# Side-chain replacements in a minibinder against a Streptococcus uberis protein

The target is a DUF1642 domain-containing protein from Streptococcus uberis.

Target sequence: MIKLTREQDEVVGSFNKFNSITAKSFMIELLFKANGMLAETFKTDEEKLKAIQAILDGKWEVEEEPLYYVRNNKGVALLRKVNGEVETSLPFADFFFDDNKKDFQLTKHEVASYDPRYLEFLEEVE

Starting binder: MSLKRKIRLLIFEASVYSSLADYILENAAKNGGYISLDELKEAREALKYAMEALDELEEAVKQQ

The predicted pose of the binder on its target:
């Protein structure tokens, strides 16, 4: 099964409403248009070939990024995500951590985009 | 999804769906002006989805 990033999945998924050869041909042409709408989402020939295969198959999987907790050496959760936005945790967030673990699970990219100094505190979610 | 990411996706969808409709019509023009009912239906569906993306985009822009 072809695996796409989340961003790639959103783009290819927008076309999944159309099954005709014409629609598929259009998207394939768009993939190779220099500086086109898809150039940043599918940068390499390998990524474009994967997209073509996903279009032809009509199915693919989303590659999930590993998730991490961001904790200090005392086990205190330092960061969480609320409504898709990363923020520092409240001082007493650990009282609720065990019942709300998903709110504290972040990708490495999300942590780095917020503040790369937190990258040294990552604990992989098992 | 963040509002900014949602807006970018909606702009992409509106652009891509309207471009598909144009692609179908351009091919028909090149084929002596012939267009099948299936092609016409698909062009109409593409424009419908483009309009829906624009409706959602308008609502998202109002929240900006």
């Amino acid at each position: 099964m072809i695996k796409l990033t989340r961003e790639q999945d959103e783009v290819v998924g927008s076309f999944n409403k159309f099954n005709s050869i014409t629609a598929k041909s259009f998207m394939i042409e768009l993939l190779f248009k220099a500086n086109g709408m898809l150039a940043e989402t599918f940068k390499t020939d390998e990524e474009k070939l994967k997209a073509i295969q996903a279009i032809l198959d009509g199915k693919w999987e989303v590659e999930e990024e590993p998730l991490y907790y961001v904790r200090n050496n005392k086990g205190v959760a330092l960061l969480r995500k609320v409504n898709g936005e990363v923020e520092t945790s409240l001082p007493f967030a650990d009282f609720f951590f065990d019942d709300n673990k998903k709110d504290f699970q972040l990708t490495k990219h999300e942590v780095a985009s917020y503040d790369p100094r937190y990258l040294e505190f990552l604990e992989e979610v098992e | 999804m963040s509002l900014k990411r949602k807006i970018r996706l909606l702009i992409f969808e509106a652009s891509v769906y309207s471009s598909l409709a144009d692609y179908i019509l351009e091919n028909a023009a090149k084929n002596g002006g012939y267009i099948s009912l299936d092609e016409l239906k698909e062009a109409r569906e593409a424009l419908k989805y483009a309009m829906e993306a624009l409706d959602e985009l308008e609502e998202a822009v109002k929240q900006q």

Each effect described here comes from scoring a predicted complex, so structures and outcomes alike are computed, not measured.

## Round 1

The binder takes F12->L, S19->F and E42->Q, and scores far below the starting design. In the original, helix 1 sets F12 against target V11, M37 and L38, and S19 against target F26. On helix 2, E42 lies against target F18 and hydrogen bonds to target S20.

The variant cannot be placed reliably. It shrinks one side chain, enlarges another and removes a charge, and any of these could matter. The start remains the working design.

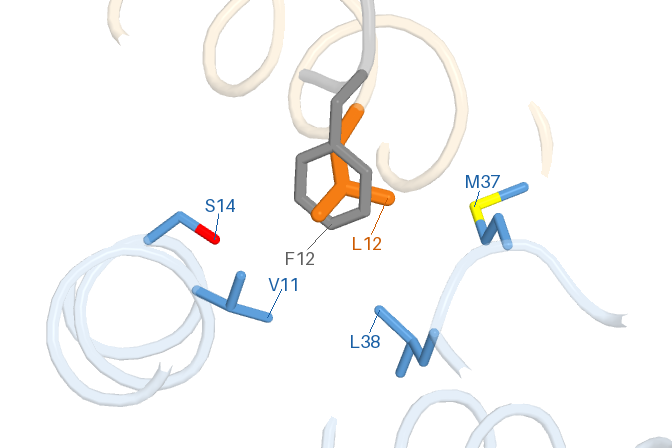
F12->L near target V11, M37 and L38, with the old side chain gray, the new one orange and target residues blue. These views use one predicted model apiece and draw its polar contacts as dashes; the text goes by what most predictions agree on, which may be fewer bonds.

## Round 2

S19->A with E42->K lands far below the working design. Alanine removes a hydroxyl beside target F26, while lysine reverses the charge near target S20 and cannot accept a hydrogen bond as glutamate does. That is a plausible cost, though no dependable pose emerges to confirm it.

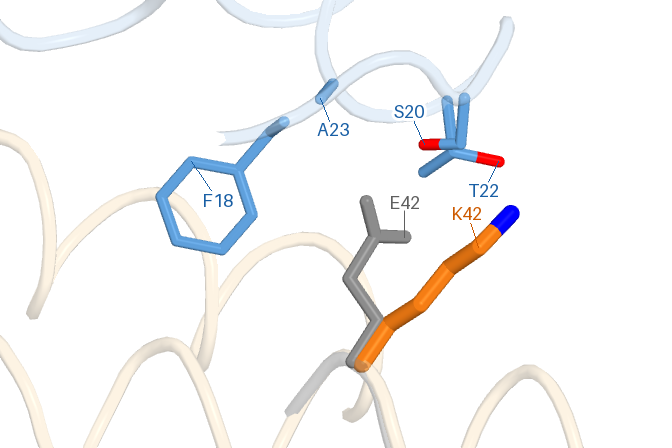
E42->K near target F18 and S20, with the variant overlaid on the earlier pose.

## Round 3

Together, F12->Y, V16->I and I24->Q score below the working design. Binder V16 sits against target F15 and M37, where isoleucine's extra carbon may be hard to fit. Tyrosine adds a hydroxyl at position 12, and glutamine replaces a residue that only grazes target T22. The docking is uncertain, and the three effects cannot be separated.

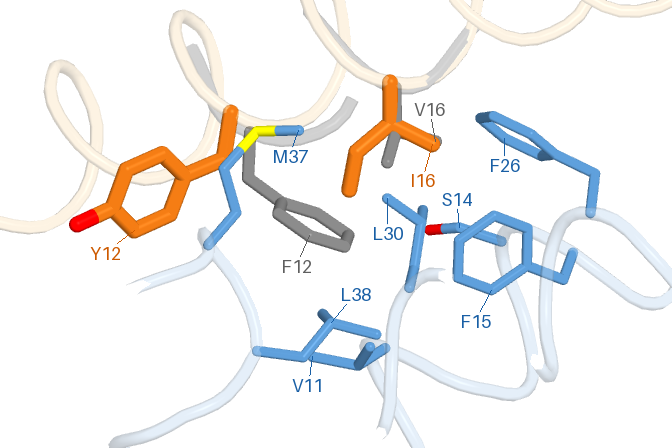
V16->I and F12->Y among target V11, F15, L30 and M37.

## Round 4

With E42->I, E45->V and Y49->Q, the score falls far below the working design's. All three original helix 2 residues face target F18, E45 only marginally, and Y49 also rests on target K17. No clear binding mode survives. Isoleucine cannot keep the hydrogen bond to target S20, and two new beta-branched residues may also weaken the helix.

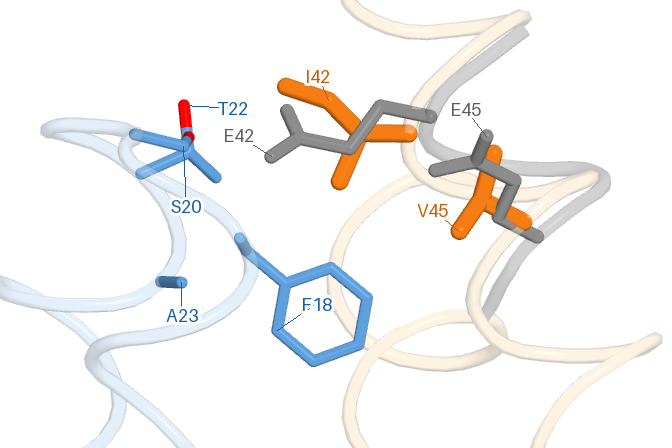
E42->I and E45->V beside target F18 and S20.

## Round 5

F12->I, D22->T and Y49->Q score about level with the working design. Binder I12 only brushes target M37, L38 and T41, while Q49 stays on target F18 and hydrogen bonds to target K17. Position 22 has no lasting contact in either form.

Elsewhere, binder R8 gains a salt bridge to target E7, and binder S15 and E45 settle against target M37 and F18, respectively. These gains may offset the looser fit at 12. The replacements are not kept.

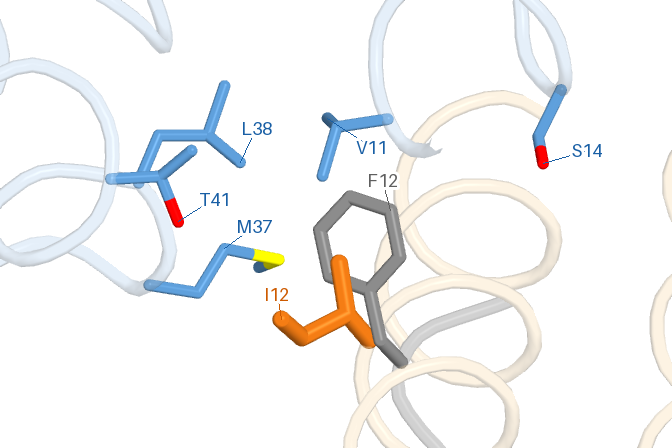
F12->I near target M37, L38 and T41.

## Round 6

The combination of R5->Q, L20->V and A46->E scores far below the working design, with no trustworthy pose. Glutamine gives up binder R5's salt bridge to target E10. Valine shortens a side chain that reaches target F18, A23 and F26, and glutamate puts a charge where little A46 meets target F18. Each is a reasonable suspect.

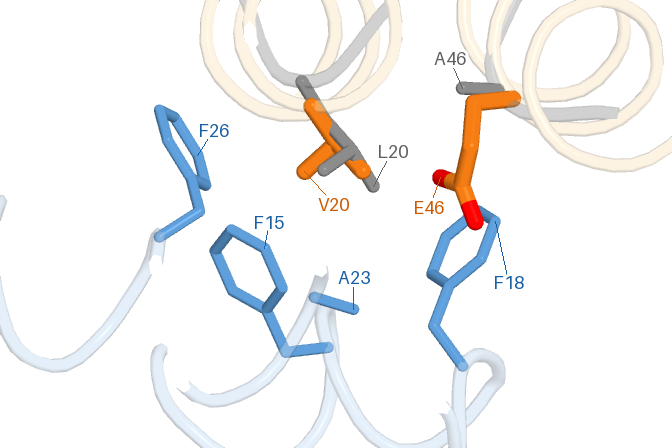
L20->V and A46->E near target F18, A23 and F26, with the variant superimposed on the earlier pose.

## Round 7

R5->H, L9->M and E42->L leave the binder scoring below the working design. Histidine is shorter than arginine and mostly neutral, while binder L9 makes only glancing contact with target E10 and S14. The new arrangement is unresolved. Leucine could cover target F18 but cannot hydrogen bond to target S20, hinting that position 42 needs more than hydrophobic bulk.

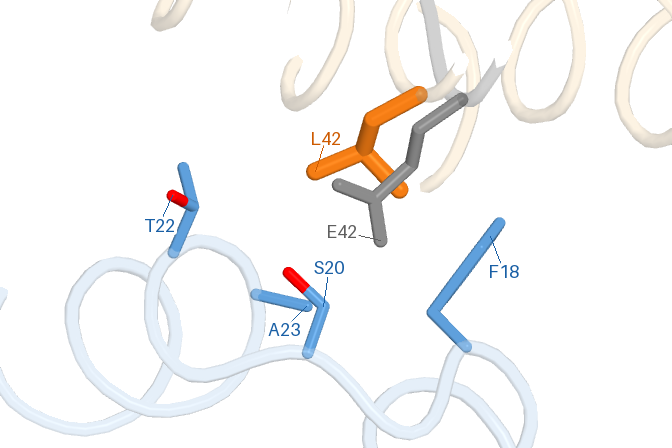
E42->L beside target F18 and S20.

## Round 8

Next come M1->F, L20->M and Y23->F, which score far below the working design. Binder Y23 lies along target T22, F26 and E29, and phenylalanine lacks the hydroxyl that bonds to E29. Methionine makes position 20 more flexible, while the terminal M1 hardly reaches target E10. With the variant's position in doubt, the cause stays open.

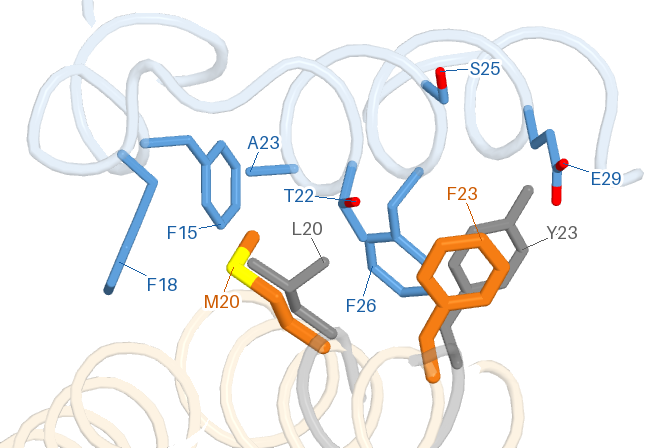
L20->M and Y23->F near target F18, F26 and E29.

## Round 9

The pair V16->I and E45->P scores below the working design and yields no convincing complex. Binder E45 contributes little direct contact, but proline removes a backbone hydrogen bond donor and could distort helix 2 beside target F18. Crowding by binder I16 near target F15 is another possibility.

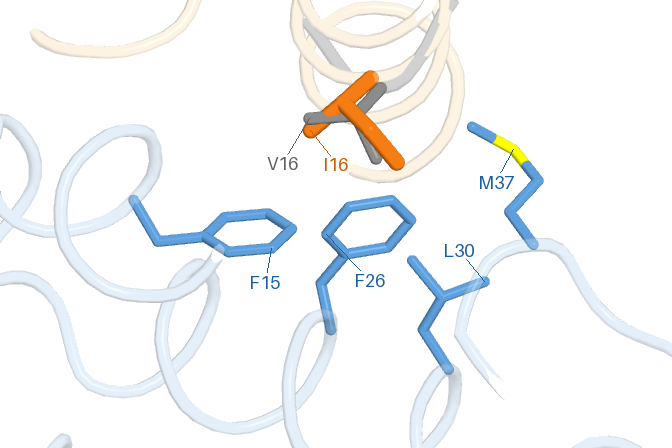
V16->I among target F15, F26, L30 and M37.

## Round 10

A score far below the working design's follows R5->E, S15->N and Y17->H. Glutamate at 5 swaps a salt bridge with target E10 for likely repulsion, even though the original arginine also sits near the like charge of target R6.

Asparagine enlarges a residue that skims target M37. Histidine replaces a tyrosine that contacts target S14 and F18 and hydrogen bonds to the S14 backbone. The pose is too uncertain to show which change matters.

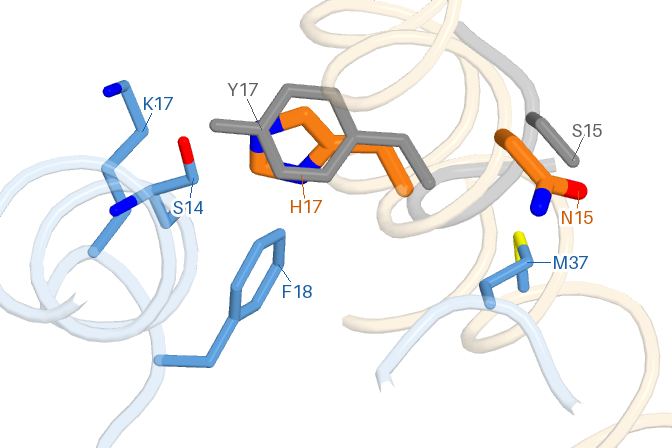
Y17->H and S15->N near target S14, F18 and M37, with the variant laid over the earlier pose.

## Round 11

F12->I, S15->V and Y49->Q put the score far below the working design's, and the binder finds no definite placement. Round 5 tolerates the same replacements at 12 and 49, with D22->T in place of S15->V. Suspicion therefore falls on valine, whose branching may suit the helix or the space near target M37 poorly, although position 22 differs too.

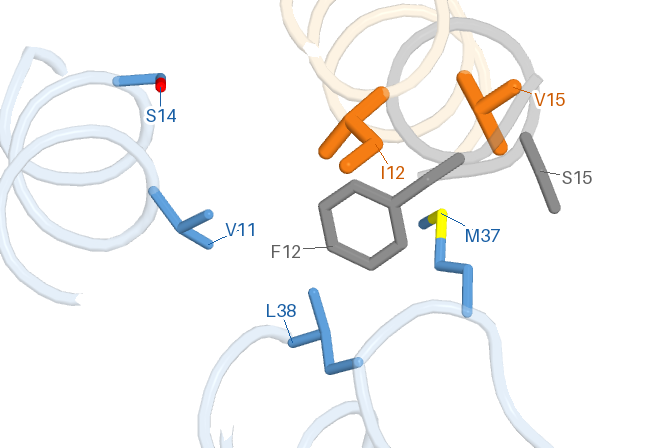
F12->I and S15->V near target V11, M37 and L38.

## Round 12

When F12->I and S15->V are joined by K41->E, the variant scores below the working design. Binder K41, on helix 2, has no regular contact with the target. The complex is again poorly defined, which adds to the doubts about I12 and V15 together near target M37 without isolating either.

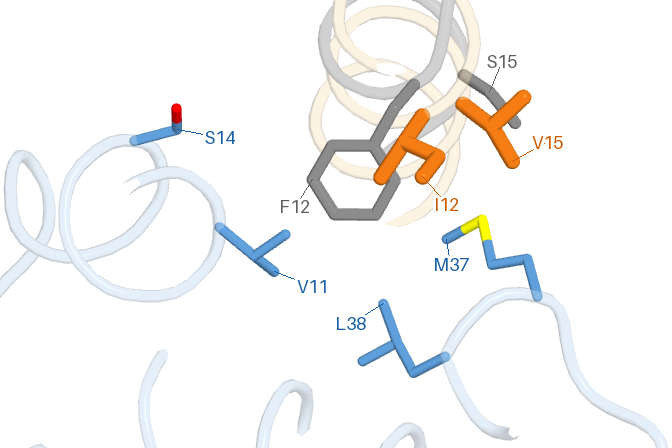
F12->I and S15->V facing target V11, S14, M37 and L38.

## Round 13

L20->I and Y23->L score roughly even with the working design. Binder I20 keeps target F18 and A23 but loses F26. Binder L23 still covers target F26, giving up T22 and E29. Binder E13's packing on target S14 and Y17's hydrogen bond to it also go.

In exchange, binder R8 forms a salt bridge with target E40, M1 meets target E10, and L9 meets target M37. The contacts seem to be redistributed for no net gain, and the working design stays.

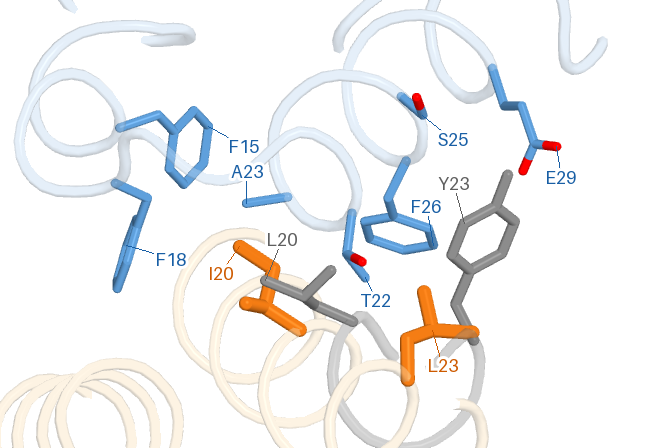
L20->I and Y23->L near target F18, A23, F26 and E29.

## Round 14

R5->H, S19->N and N27->D make little difference to the score. Binder H5 hydrogen bonds to target E10 in place of the salt bridge, and the close approach of like charges with target R6 disappears, perhaps a fair trade. Binder N19 still lies against target F26, while position 27 loses its faint contact with target T22. None is carried forward.

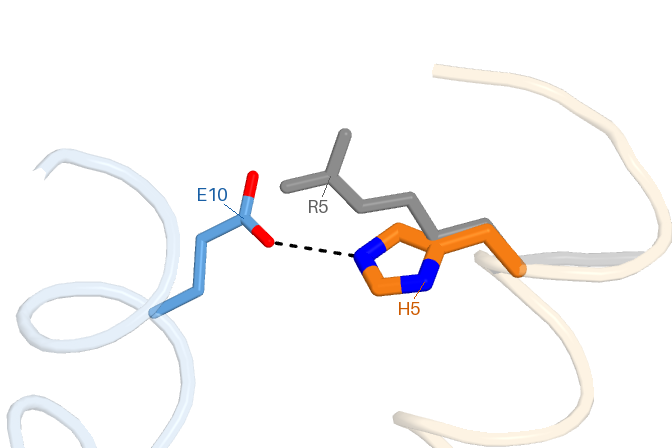
R5->H beside target E10, with the old binder overlaid on the new pose.

## Round 15

S15->A plus E42->K scores far below the working design, without a credible pose. Alanine is a mild change at the edge of target M37, so the charge reversal beside target F18 and S20 looks the likelier cause. Round 2 has the same lysine with a different partner and fares similarly.

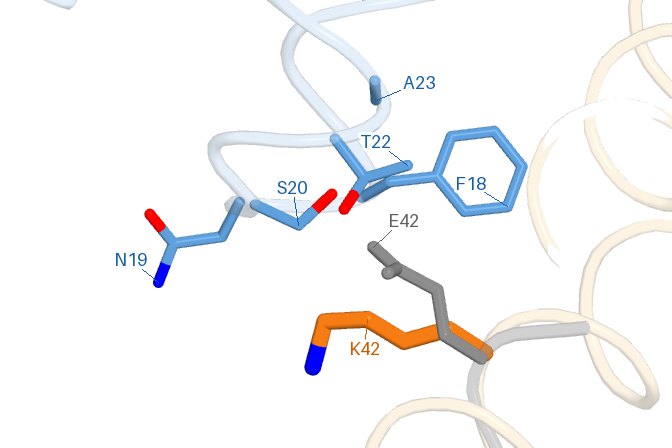
E42->K near target F18, N19 and S20.

## Round 16

With F12->I and Y17->S, the binder scores below the working design. Helix 1 loses two aromatic rings, one facing target V11, M37 and L38 and the other facing target S14 and F18. Serine also favors a helix only weakly. No firm pose is available to distinguish lost packing from a less stable helix.

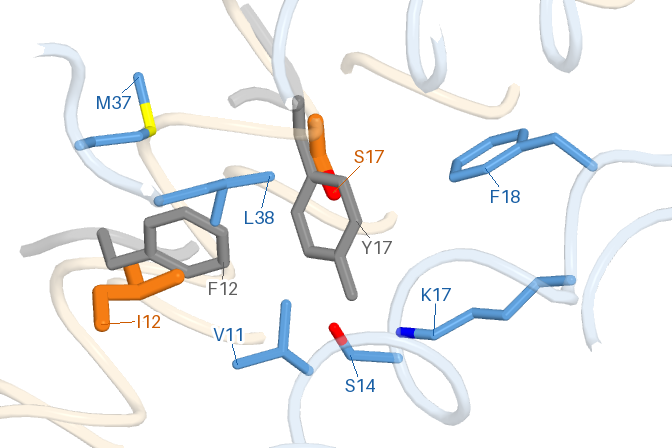
F12->I and Y17->S near target S14, F18, M37 and L38.

## Round 17

F12->Y and Y49->F score above the working design. Binder Y12 keeps target M37 but loses V11 and L38. F49 holds both target K17 and F18, suggesting that the ring suffices there without a hydroxyl. Binder V16 now reaches target L30 and M1 reaches target E10, while Y23 lets go of target E29.

These mixed shifts do not clearly explain the gain, and neither replacement is tested alone. Both enter the working design.

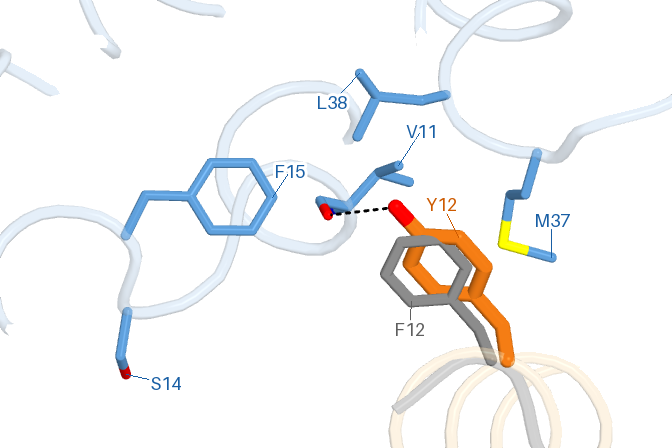
F12->Y among target V11, F15, M37 and L38.

## Round 18

On this new background, L9->R, V16->I and Y17->H score far below the working design. Arginine puts a charge where binder L9 now meets hydrophobic target V11. Isoleucine adds bulk against target L30, and histidine probably cannot match tyrosine's reach to the target S14 backbone. The placement is unreliable, but V16->I has now appeared in three losing variants.

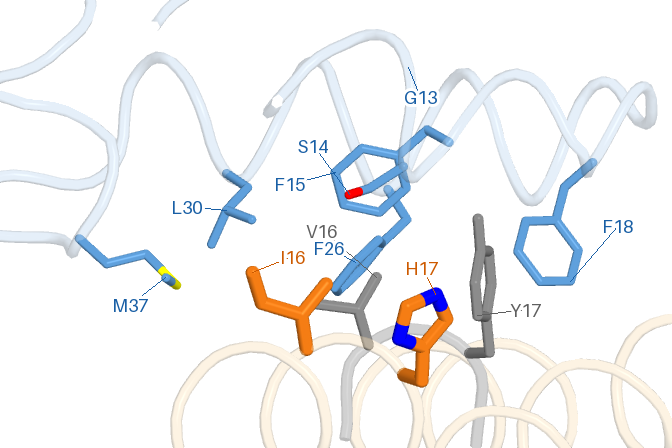
V16->I and Y17->H near target S14, F18 and L30.

## Round 19

Y17->A, D22->T and S36->T score far above the working design. Binder A17 gives up target F18 and the hydrogen bond to the target S14 backbone, and rests against target F15 instead. Binder F49 also reaches F15, and Y23 regains its hydrogen bond to target E29, while M1 leaves target E10.

Neither T22 on helix 1 nor T36 in the loop holds a persistent contact. A small, helix-friendly alanine may let the binder close around target F15, though indirect help from the threonines cannot be excluded. All three are kept.

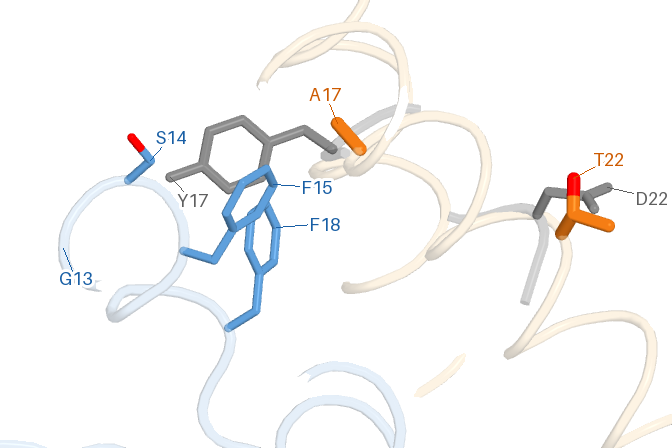
Y17->A and D22->T, shown with target S14, F15 and F18.

## What the target wants from a binder

The best design comes from round 19 and carries F12->Y, Y17->A, D22->T, S36->T and Y49->F. It scores far above the start, and its interface is predicted with confidence.

Final binder: MSLKRKIRLLIYEASVASSLATYILENAAKNGGYITLDELKEAREALKFAMEALDELEEAVKQQ

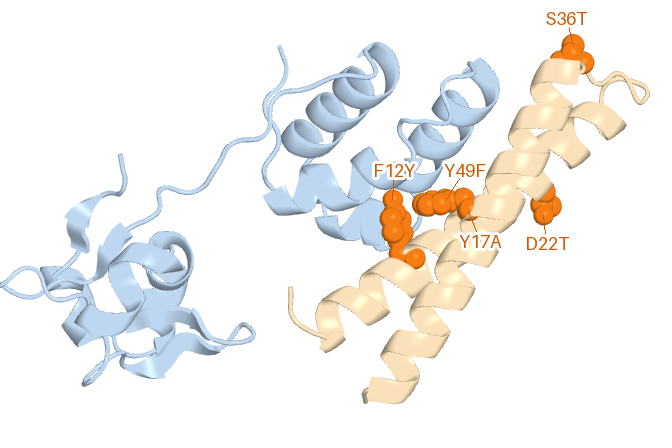
The whole final complex, with the target pale blue, the binder pale orange and side chains that differ from the start as orange spheres.

The predictions favor a hydrophobic center around target F15, F18 and F26. Binder Y12, V16, A17 and F49 surround target F15, with Y12 also covering target V11 and M37 and hydrogen bonding to the V11 backbone. Binder L20, E42, A46 and F49 enclose target F18, while S19, L20 and Y23 meet target F26. The favored pattern is aromatic rings at 12 and 49, compact side chains at 16, 17 and 46, and a branched aliphatic residue at 20.

Around that center, the models favor polar partners. Binder R5 forms salt bridges with target E7 and E10, and R8 with target E40. Binder E13 hydrogen bonds to target S14, Y23 to target E29, and E42 to the side chain and backbone of target S20. Positions 5 and 23 show some latitude, since histidine and leucine, respectively, appear in variants that score level.

Above all, the predictions favor keeping glutamate at 42, as every variant that replaces it scores lower. They also argue against isoleucine at 16, histidine at 17, replacing S15, proline within helix 2 and an acidic residue facing target E10. Each of these warnings is an inference from replacements made in combination.